User: The target is the HTH-type transcriptional regulator RutR from a BD1-7 clade bacterium: MVRTRKAPADRRAQILQATFDLVTQQGYQSVSMRDVAARCGISKAAIYVYFPTKEALYNTVIQNALALRLQLIEAALTPDLPVYEQLFNVLHAVFHLTAYKSESMTSLIELSHVYAEAELAAHKLAIVQILTDIIASGEQQGGIQLPAQLASASDAAHLLIDAATGVAGTLDMHTDAPVDQQLRQKLSQLTSTFLCGWQSGTGHHR

The starting nanobody, numbered sequentially like the target, is: QVQLQESGGGLVQAGGSLRLSCAASGNIENITSMGWYRQAPGKEREFVAAIFRTGVTKYADSVKGRFTISRDNAKNTVYLQMNSLKPEDTAVYYCASSFPTYWGQGTQVTVSS

Predicted structure:
Amino acid sequence: MVRTRKAPADRRAQILQATFDLVTQQGYQSVSMRDVAARCGISKAAIYVYFPTKEALYNTVIQNALALRLQLIEAALTPDLPVYEQLFNVLHAVFHLTAYKSESMTSLIELSHVYAEAELAAHKLAIVQILTDIIASGEQQGGIQLPAQLASASDAAHLLIDAATGVAGTLDMHTDAPVDQQLRQKLSQLTSTFLCGWQSGTGHHR
Amino acid sequence: QVQLQESGGGLVQAGGSLRLSCAASGNIENITSMGWYRQAPGKEREFVAAIFRTGVTKYADSVKGRFTISRDNAKNTVYLQMNSLKPEDTAVYYCASSFPTYWGQGTQVTVSS
């Protein structure tokens, strides 16, 4: 029986999708190249035509996952809204994608540290840069004045995401309240508190 | 240091079209997004459109469906195609980059009724 050959781009994409699914379903340490080949219905040798090493395969899987995650975070941007809502929407997108799918995300994070540490670091920096841009735009428009203890919008962005990470870590999976509702409430409290401290030209109090 | 140069502004009748360009030069390797803001006389500067690192685009509600932002990475240039122009679109249009943030000098767009 002669197998129908896939176009090279289709097969490469098939191998990547199968690897992503296996890593997220069962953890990267339990995934072999044989498992990937079996999922694709091809030989292990055929995988090495597209990915010369297991490292090359895993690095590409992680690059694609991080690119998609950044795209989803960027899709949540609202440049036409007040700075408070812009910061909230970004933080919600960051932690919504992470906090609720912890086993799948844990596998990808572990894989990233082994095979794509530079790419993971660049991804984290891109998120901080998005927050920095929002804060800096607020400074330039005159709606934000950072306290002297924060030397830059970048320092403010790092503080904000560190605080949001801590807040997201307090989500209670064992209550009746939906986890997304808890996240939204906590992030709203956080962003309101920070912007109250960063407001410039606020009205005079009586 | 980054320099942004706008072009393509001018006078057009309502319903007409213009295409703005913004060419970036200098230390542009780390620019993550580029966009357009506008300021009408006596009004605050407002967001119009942006294109981000991954190619995601965003538009103000007032221009959705009429304006299209695009990018040519080979020329380090961002374009704003403005169709179905209205008198309310009359403003100085500023190109802006983010991280680091830089502003162009602005280009005047005037839409006559």

Expert: All structures and binding outcomes here are computed predictions, not measurements.

User: What does F99Q do? In the binder's CDR3, Phe99 rests against target Gln129 and Thr132, and its backbone hydrogen-bonds to Asp133.

Expert: This mutant is predicted to bind better and becomes the running best. Gln99 lies against target Asp133, and its backbone now bonds to Ser137. The changed partners suggest that the gain comes from the loop settling differently.

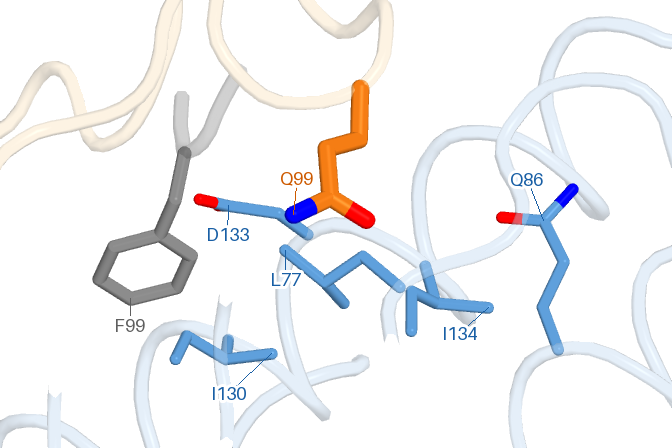
F99Q near target Asp133 and Ile134, with the old binder overlaid on the new pose, the old side chain gray, the new orange and target residues blue. Only one of the repeated predictions is pictured each time, with dashes for its possible hydrogen bonds; the text counts only contacts that most of the models share.

User: What about R53N with G55H in CDR2? Arg53's backbone hydrogen-bonds to target Glu74, which Gly55 only grazes.

Expert: Predicted binding is far worse, and no reliable pose emerges. Losing glycine's flexibility or arginine's positive charge near the acidic glutamate could be responsible.

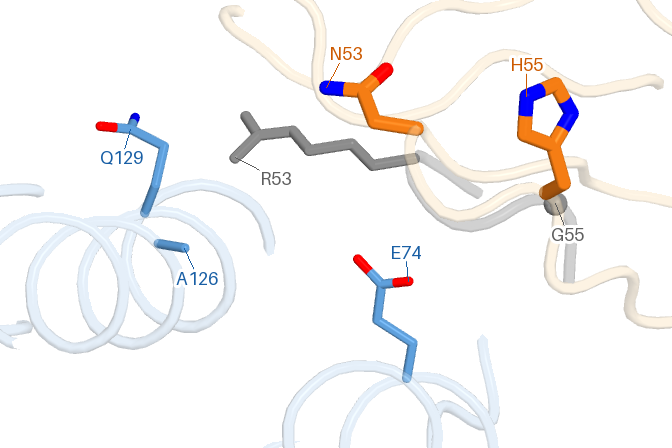
R53N and G55H with target Glu74, Ala126 and Gln129.

User: And S98H? Ser98, in CDR3, sits against target Asp133.

Expert: It is predicted to bind much worse. His98 hardly reaches the aspartate, so the ring may not find a useful orientation in this version of the loop.

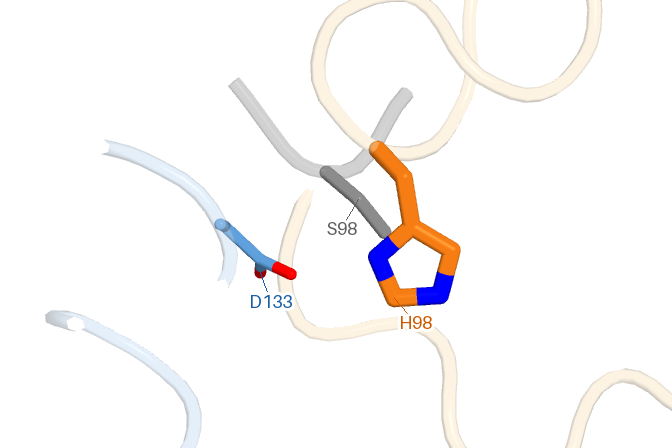
S98H beside target Asp133.

User: How does S98T change that same contact with target Asp133?

Expert: The mutant is predicted to bind worse, although Thr98 keeps the contact and adds a hydrogen bond to the aspartate. The contacts don't explain the loss.

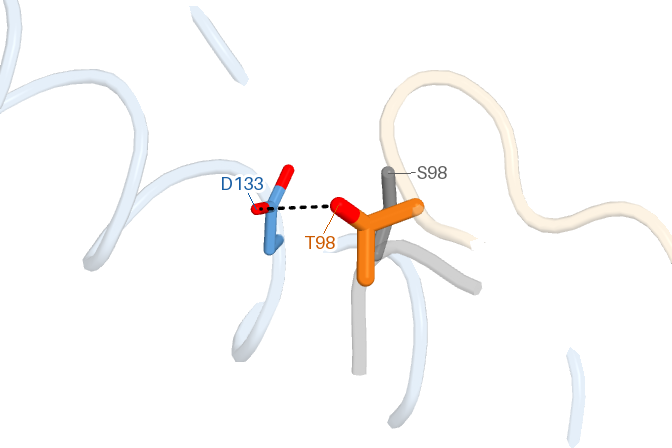
S98T and target Asp133.

User: Suppose N30G comes with S98R. Asn30, in CDR1, brushes target Gln129, while Ser98 meets Asp133.

Expert: The pair is expected to bind far worse, with no dependable placement on the target. Arginine could in principle pair with aspartate, but it may fit poorly here, or glycine may loosen CDR1.

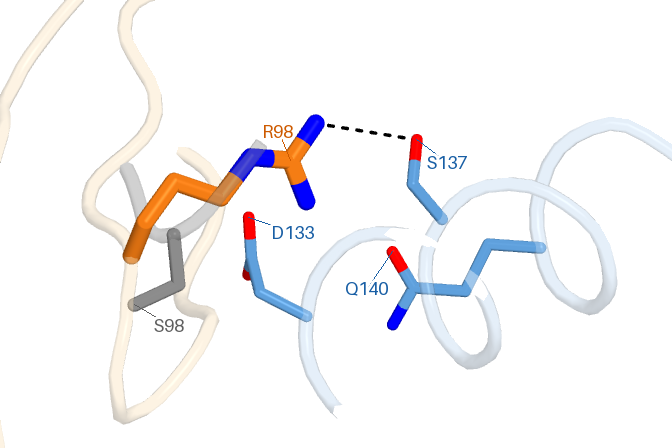
S98R with target Asp133, Ser137 and Gln140.

User: What if the edits are T32S and S98I? Thr32, in CDR1, lies against target Gln129 and hydrogen-bonds to Asp133, the residue Ser98 touches.

Expert: Binding is predicted to be much worse, and the pose is uncertain. Isoleucine offers the aspartate no polar partner, and serine lacks threonine's methyl group for packing. Either might contribute.

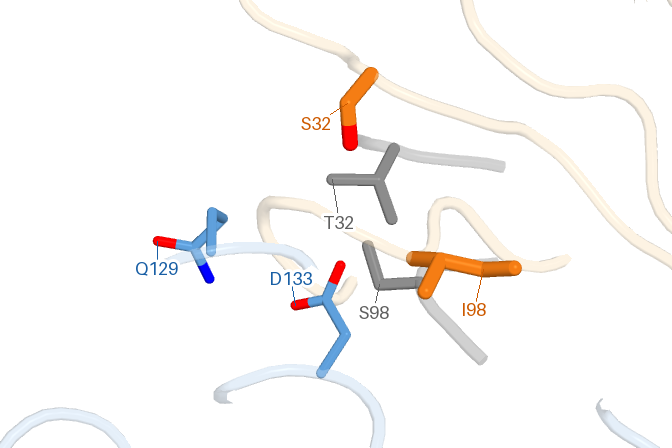
T32S and S98I near target Gln129 and Asp133.

User: How about K58Y with P100R? In CDR2, Lys58 touches target Ala75 and Pro79 and hydrogen-bonds to Ala75's backbone. In CDR3, Pro100 rests on target Ser137.

Expert: This mutant is predicted to bind far worse and has no trustworthy pose. Tyrosine may be unable to replace lysine's flexible reach to the target backbone, though this pair alone cannot assign the blame.

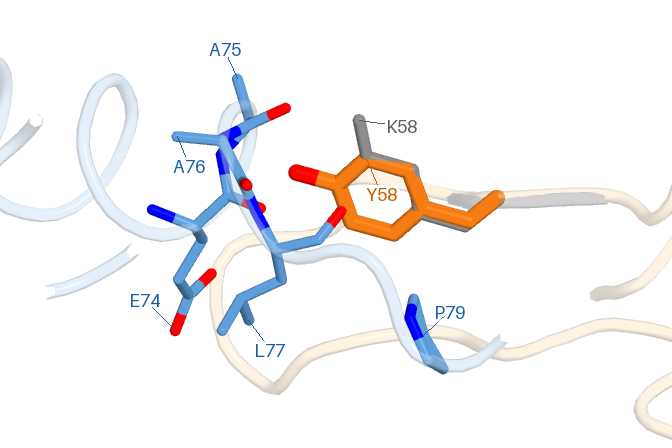
K58Y, overlaid on the earlier design's pose, near target Ala75, Leu77 and Pro79.

User: And F52Y with P100R? Phe52, in CDR2, nestles against target Glu74, Leu77 and Pro79, and Pro100 contacts Ser137.

Expert: Predicted binding is about the same, so the running best still carries only F99Q. Tyr52 keeps target Glu74 and Leu77 but loses Pro79, while Arg100's backbone bonds to Gln140. A loss and a gain may cancel. Since Arg100 is tolerated here, K58Y looks the likelier cause of the previous drop.

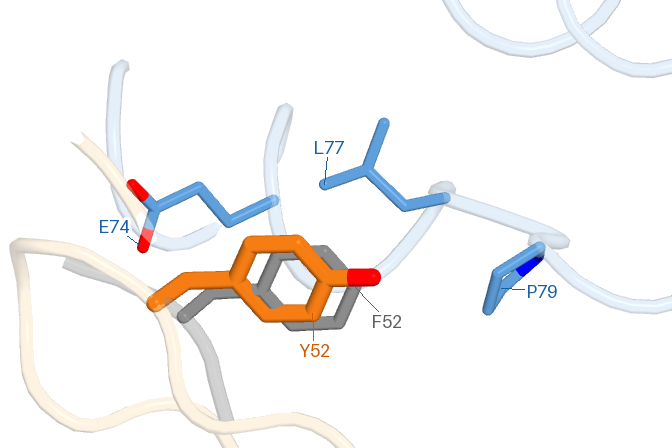
F52Y with target Glu74, Leu77 and Pro79.

User: What happens when S98H and P100R replace the residues touching target Asp133 and Ser137?

Expert: Together they are predicted to bind better, and both join F99Q in the running best. His98 touches and hydrogen-bonds to target Asp133. Arg100 bonds to Ser137 through its own backbone, and both packs against and bonds to Gln141. Binder Thr32 also gains packing against the aspartate.

S98H alone did much worse, so its effect depends on its neighbors. Replacing the rigid proline may let the loop position histidine while arginine reaches new polar partners.

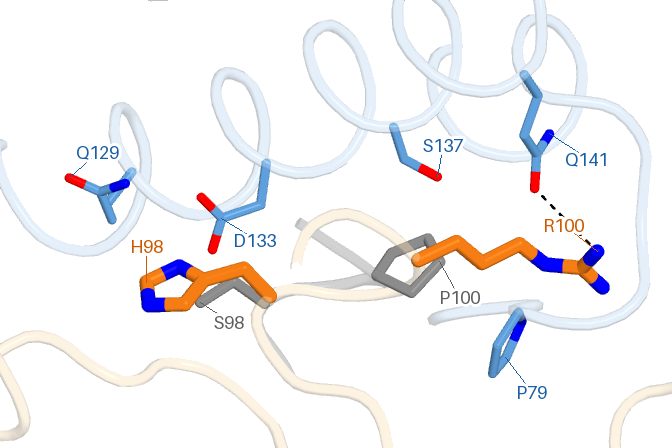
S98H and P100R with target Asp133, Ser137 and Gln141.

User: What do V56M and R100Y do? Val56, in CDR2, touches target Glu74, and Arg100 has those bonds to Ser137 and Gln141.

Expert: The mutant is predicted to bind much worse, without a credible pose. Tyrosine may not reproduce arginine's hydrogen bonding, or the longer methionine may crowd the target helix.

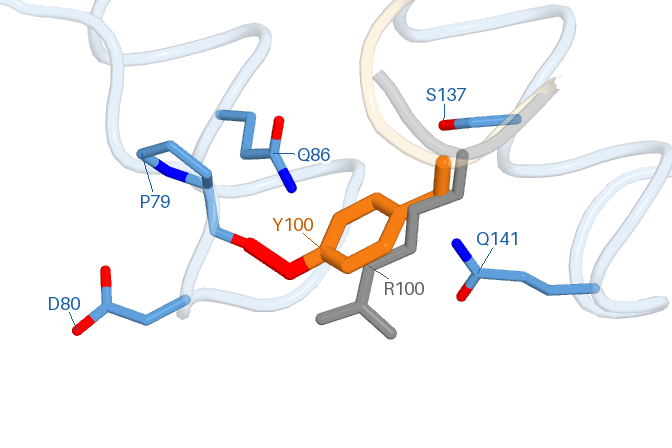
R100Y near target Pro79, Ser137 and Gln141.

User: And M34V with Q99F? Met34, in CDR1, has no lasting contact with the target, while Gln99 now lies against target Asp133 and Ile134.

Expert: Better binding is predicted, making this the running best. Phe99 keeps both contacts and adds target Leu77. Binder Thr32 gains target Ile130, binder Val56 picks up target Ala75 as binder Lys58 stops packing there, and binder Arg100 bonds to the backbone of target Leu81.

The restored phenylalanine now reaches two hydrophobic side chains that it missed at the start, which plausibly suits its ring. Val34 still makes no steady contact but could help indirectly, so neither edit gets sole credit.

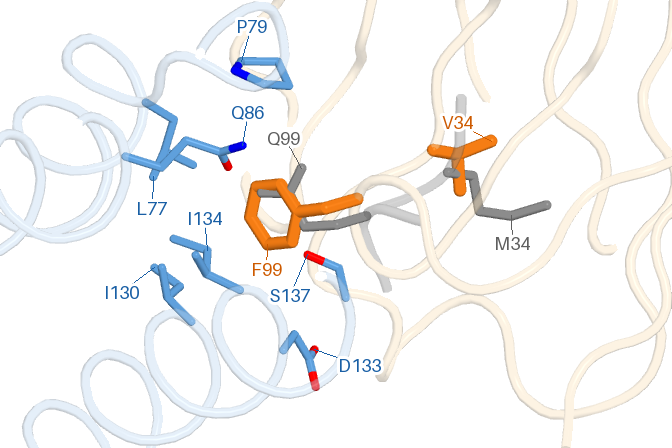
M34V and Q99F with target Leu77, Asp133 and Ile134.

User: What about F52D with T54S? Phe52 covers target Glu74, Leu77 and Pro79. Thr54, also in CDR2, touches target Leu70, Gln71 and Glu74, bonding to the glutamate through both backbone and side chain.

Expert: Predicted binding is far worse, with no convincing pose. Aspartate puts a negative charge near the glutamate and removes a hydrophobic ring, both probably costly. Serine keeps the hydroxyl but may pack less well.

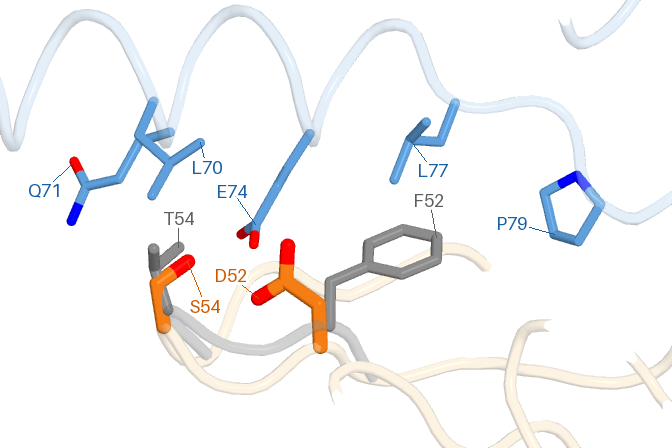
F52D and T54S, overlaid on the earlier design's pose, near target Leu70, Glu74, Leu77 and Pro79.

User: How do T54L and F99S fare? Thr54 has those two bonds to target Glu74, and Phe99 touches Leu77, Asp133 and Ile134.

Expert: They are predicted to bind much worse. Leu54 retains the packing and backbone bond but cannot make the side-chain bond. Ser99 keeps only target Asp133. Binder Thr32 and Val56 lose some packing, while Lys58 and Arg100 gain some. The missing hydroxyl and ring are plausible causes, though their effects can't be separated.

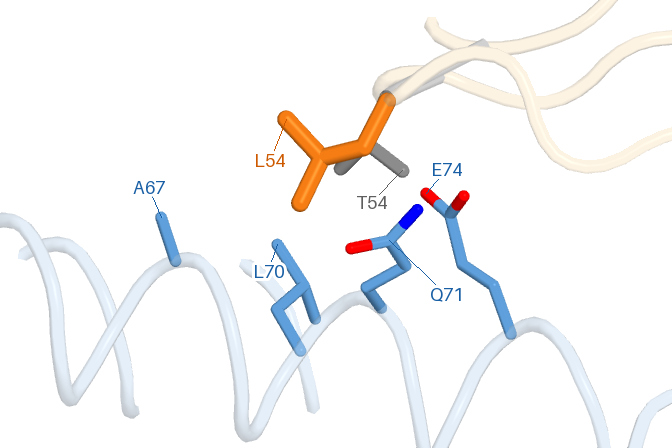
T54L with target Leu70, Gln71 and Glu74.

User: What does F52L do alone, in place of the ring against target Glu74, Leu77 and Pro79?

Expert: It is predicted to bind far worse, and no pose is reliable. Leucine is hydrophobic too, so this patch seems to need the broad, flat surface of an aromatic ring. That fits tyrosine being tolerated earlier.

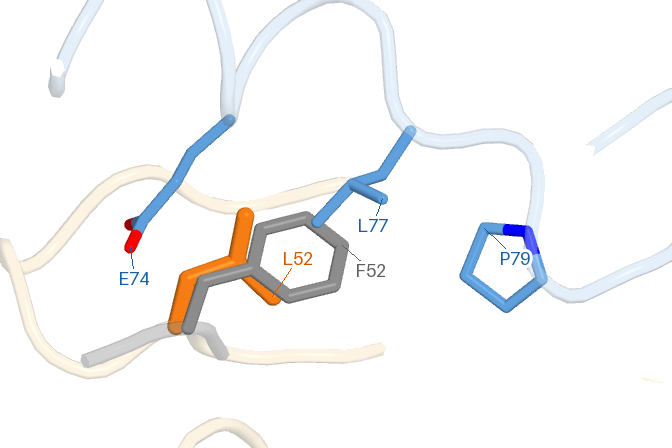
F52L beside target Glu74, Leu77 and Pro79.

User: And T101M? Thr101, in CDR3, touches target Gln140 and hydrogen-bonds to the backbone of Ser137.

Expert: Predicted binding is essentially unchanged, and the running best keeps threonine. Met101 loses the bond but lies along target Ala136, Ser137 and Gln140, so wider packing may compensate.

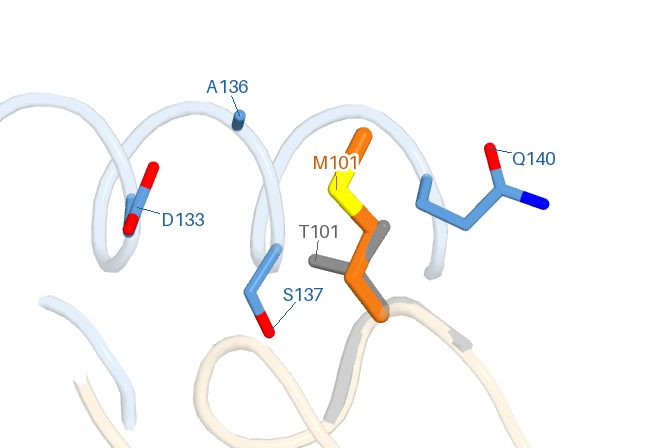
T101M with target Ala136, Ser137 and Gln140.

User: What about T32H? Thr32 now contacts target Gln129, Ile130 and Asp133 and hydrogen-bonds to the aspartate.

Expert: This mutant is predicted to bind much worse. His32 keeps its contact and bond with target Asp133 but loses Gln129 and Ile130. Binder Arg100 loses its bond to target Leu81, while binder Lys58 regains packing on target Ala75. Threonine's compact, branched shape probably matters as well as its hydrogen bond.

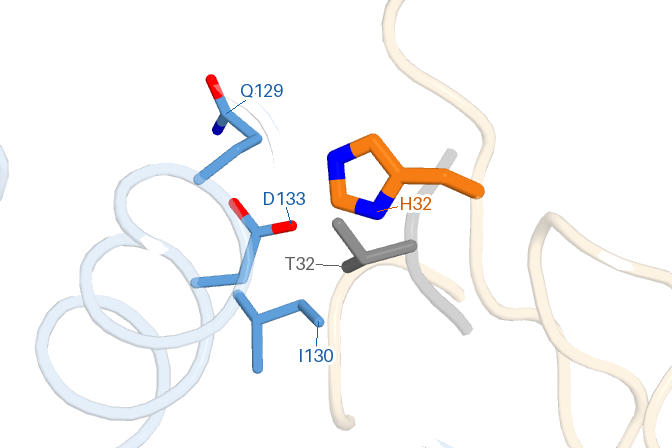
T32H with target Gln129, Ile130 and Asp133.

User: Which design is best overall?

Expert: The one carrying M34V, S98H and P100R, with position 99 back to phenylalanine. It is predicted to bind far better than the start, with a confidently modelled interface: QVQLQESGGGLVQAGGSLRLSCAASGNIENITSVGWYRQAPGKEREFVAAIFRTGVTKYADSVKGRFTISRDNAKNTVYLQMNSLKPEDTAVYYCASHFRTYWGQGTQVTVSS

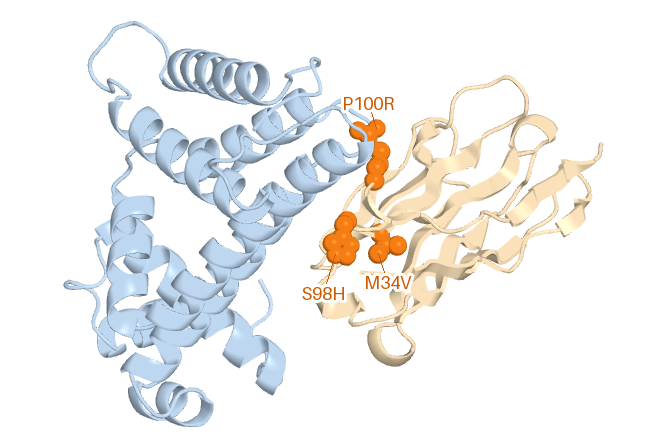
The final complex, with the target pale blue, the binder pale orange and side chains that differ from the start as orange spheres.

User: What does this target want from a binder?

Expert: Around target Glu74, Leu77 and Pro79, the predictions favor an aromatic ring at binder position 52 and threonine at 54, whose hydroxyl bonds to the glutamate. Binder Arg53 and Lys58 add hydrogen bonds and Val56 adds packing, though these were only changed in pairs.

Along the target helix from Gln129 to Gln141, they favor compact, polar Thr32 in the binder, and His98 together with Arg100. With those present and valine at 34, binder Phe99 bridges target Leu77 and Ile134. Binder position 101 accepts threonine or methionine.

They disfavor leucine at binder position 52, histidine at 32, and changing 98 while Pro100 remains. Paired edits also caution against an acid at 52, tyrosine at 58, and losing the hydroxyl at 54 along with the ring at 99.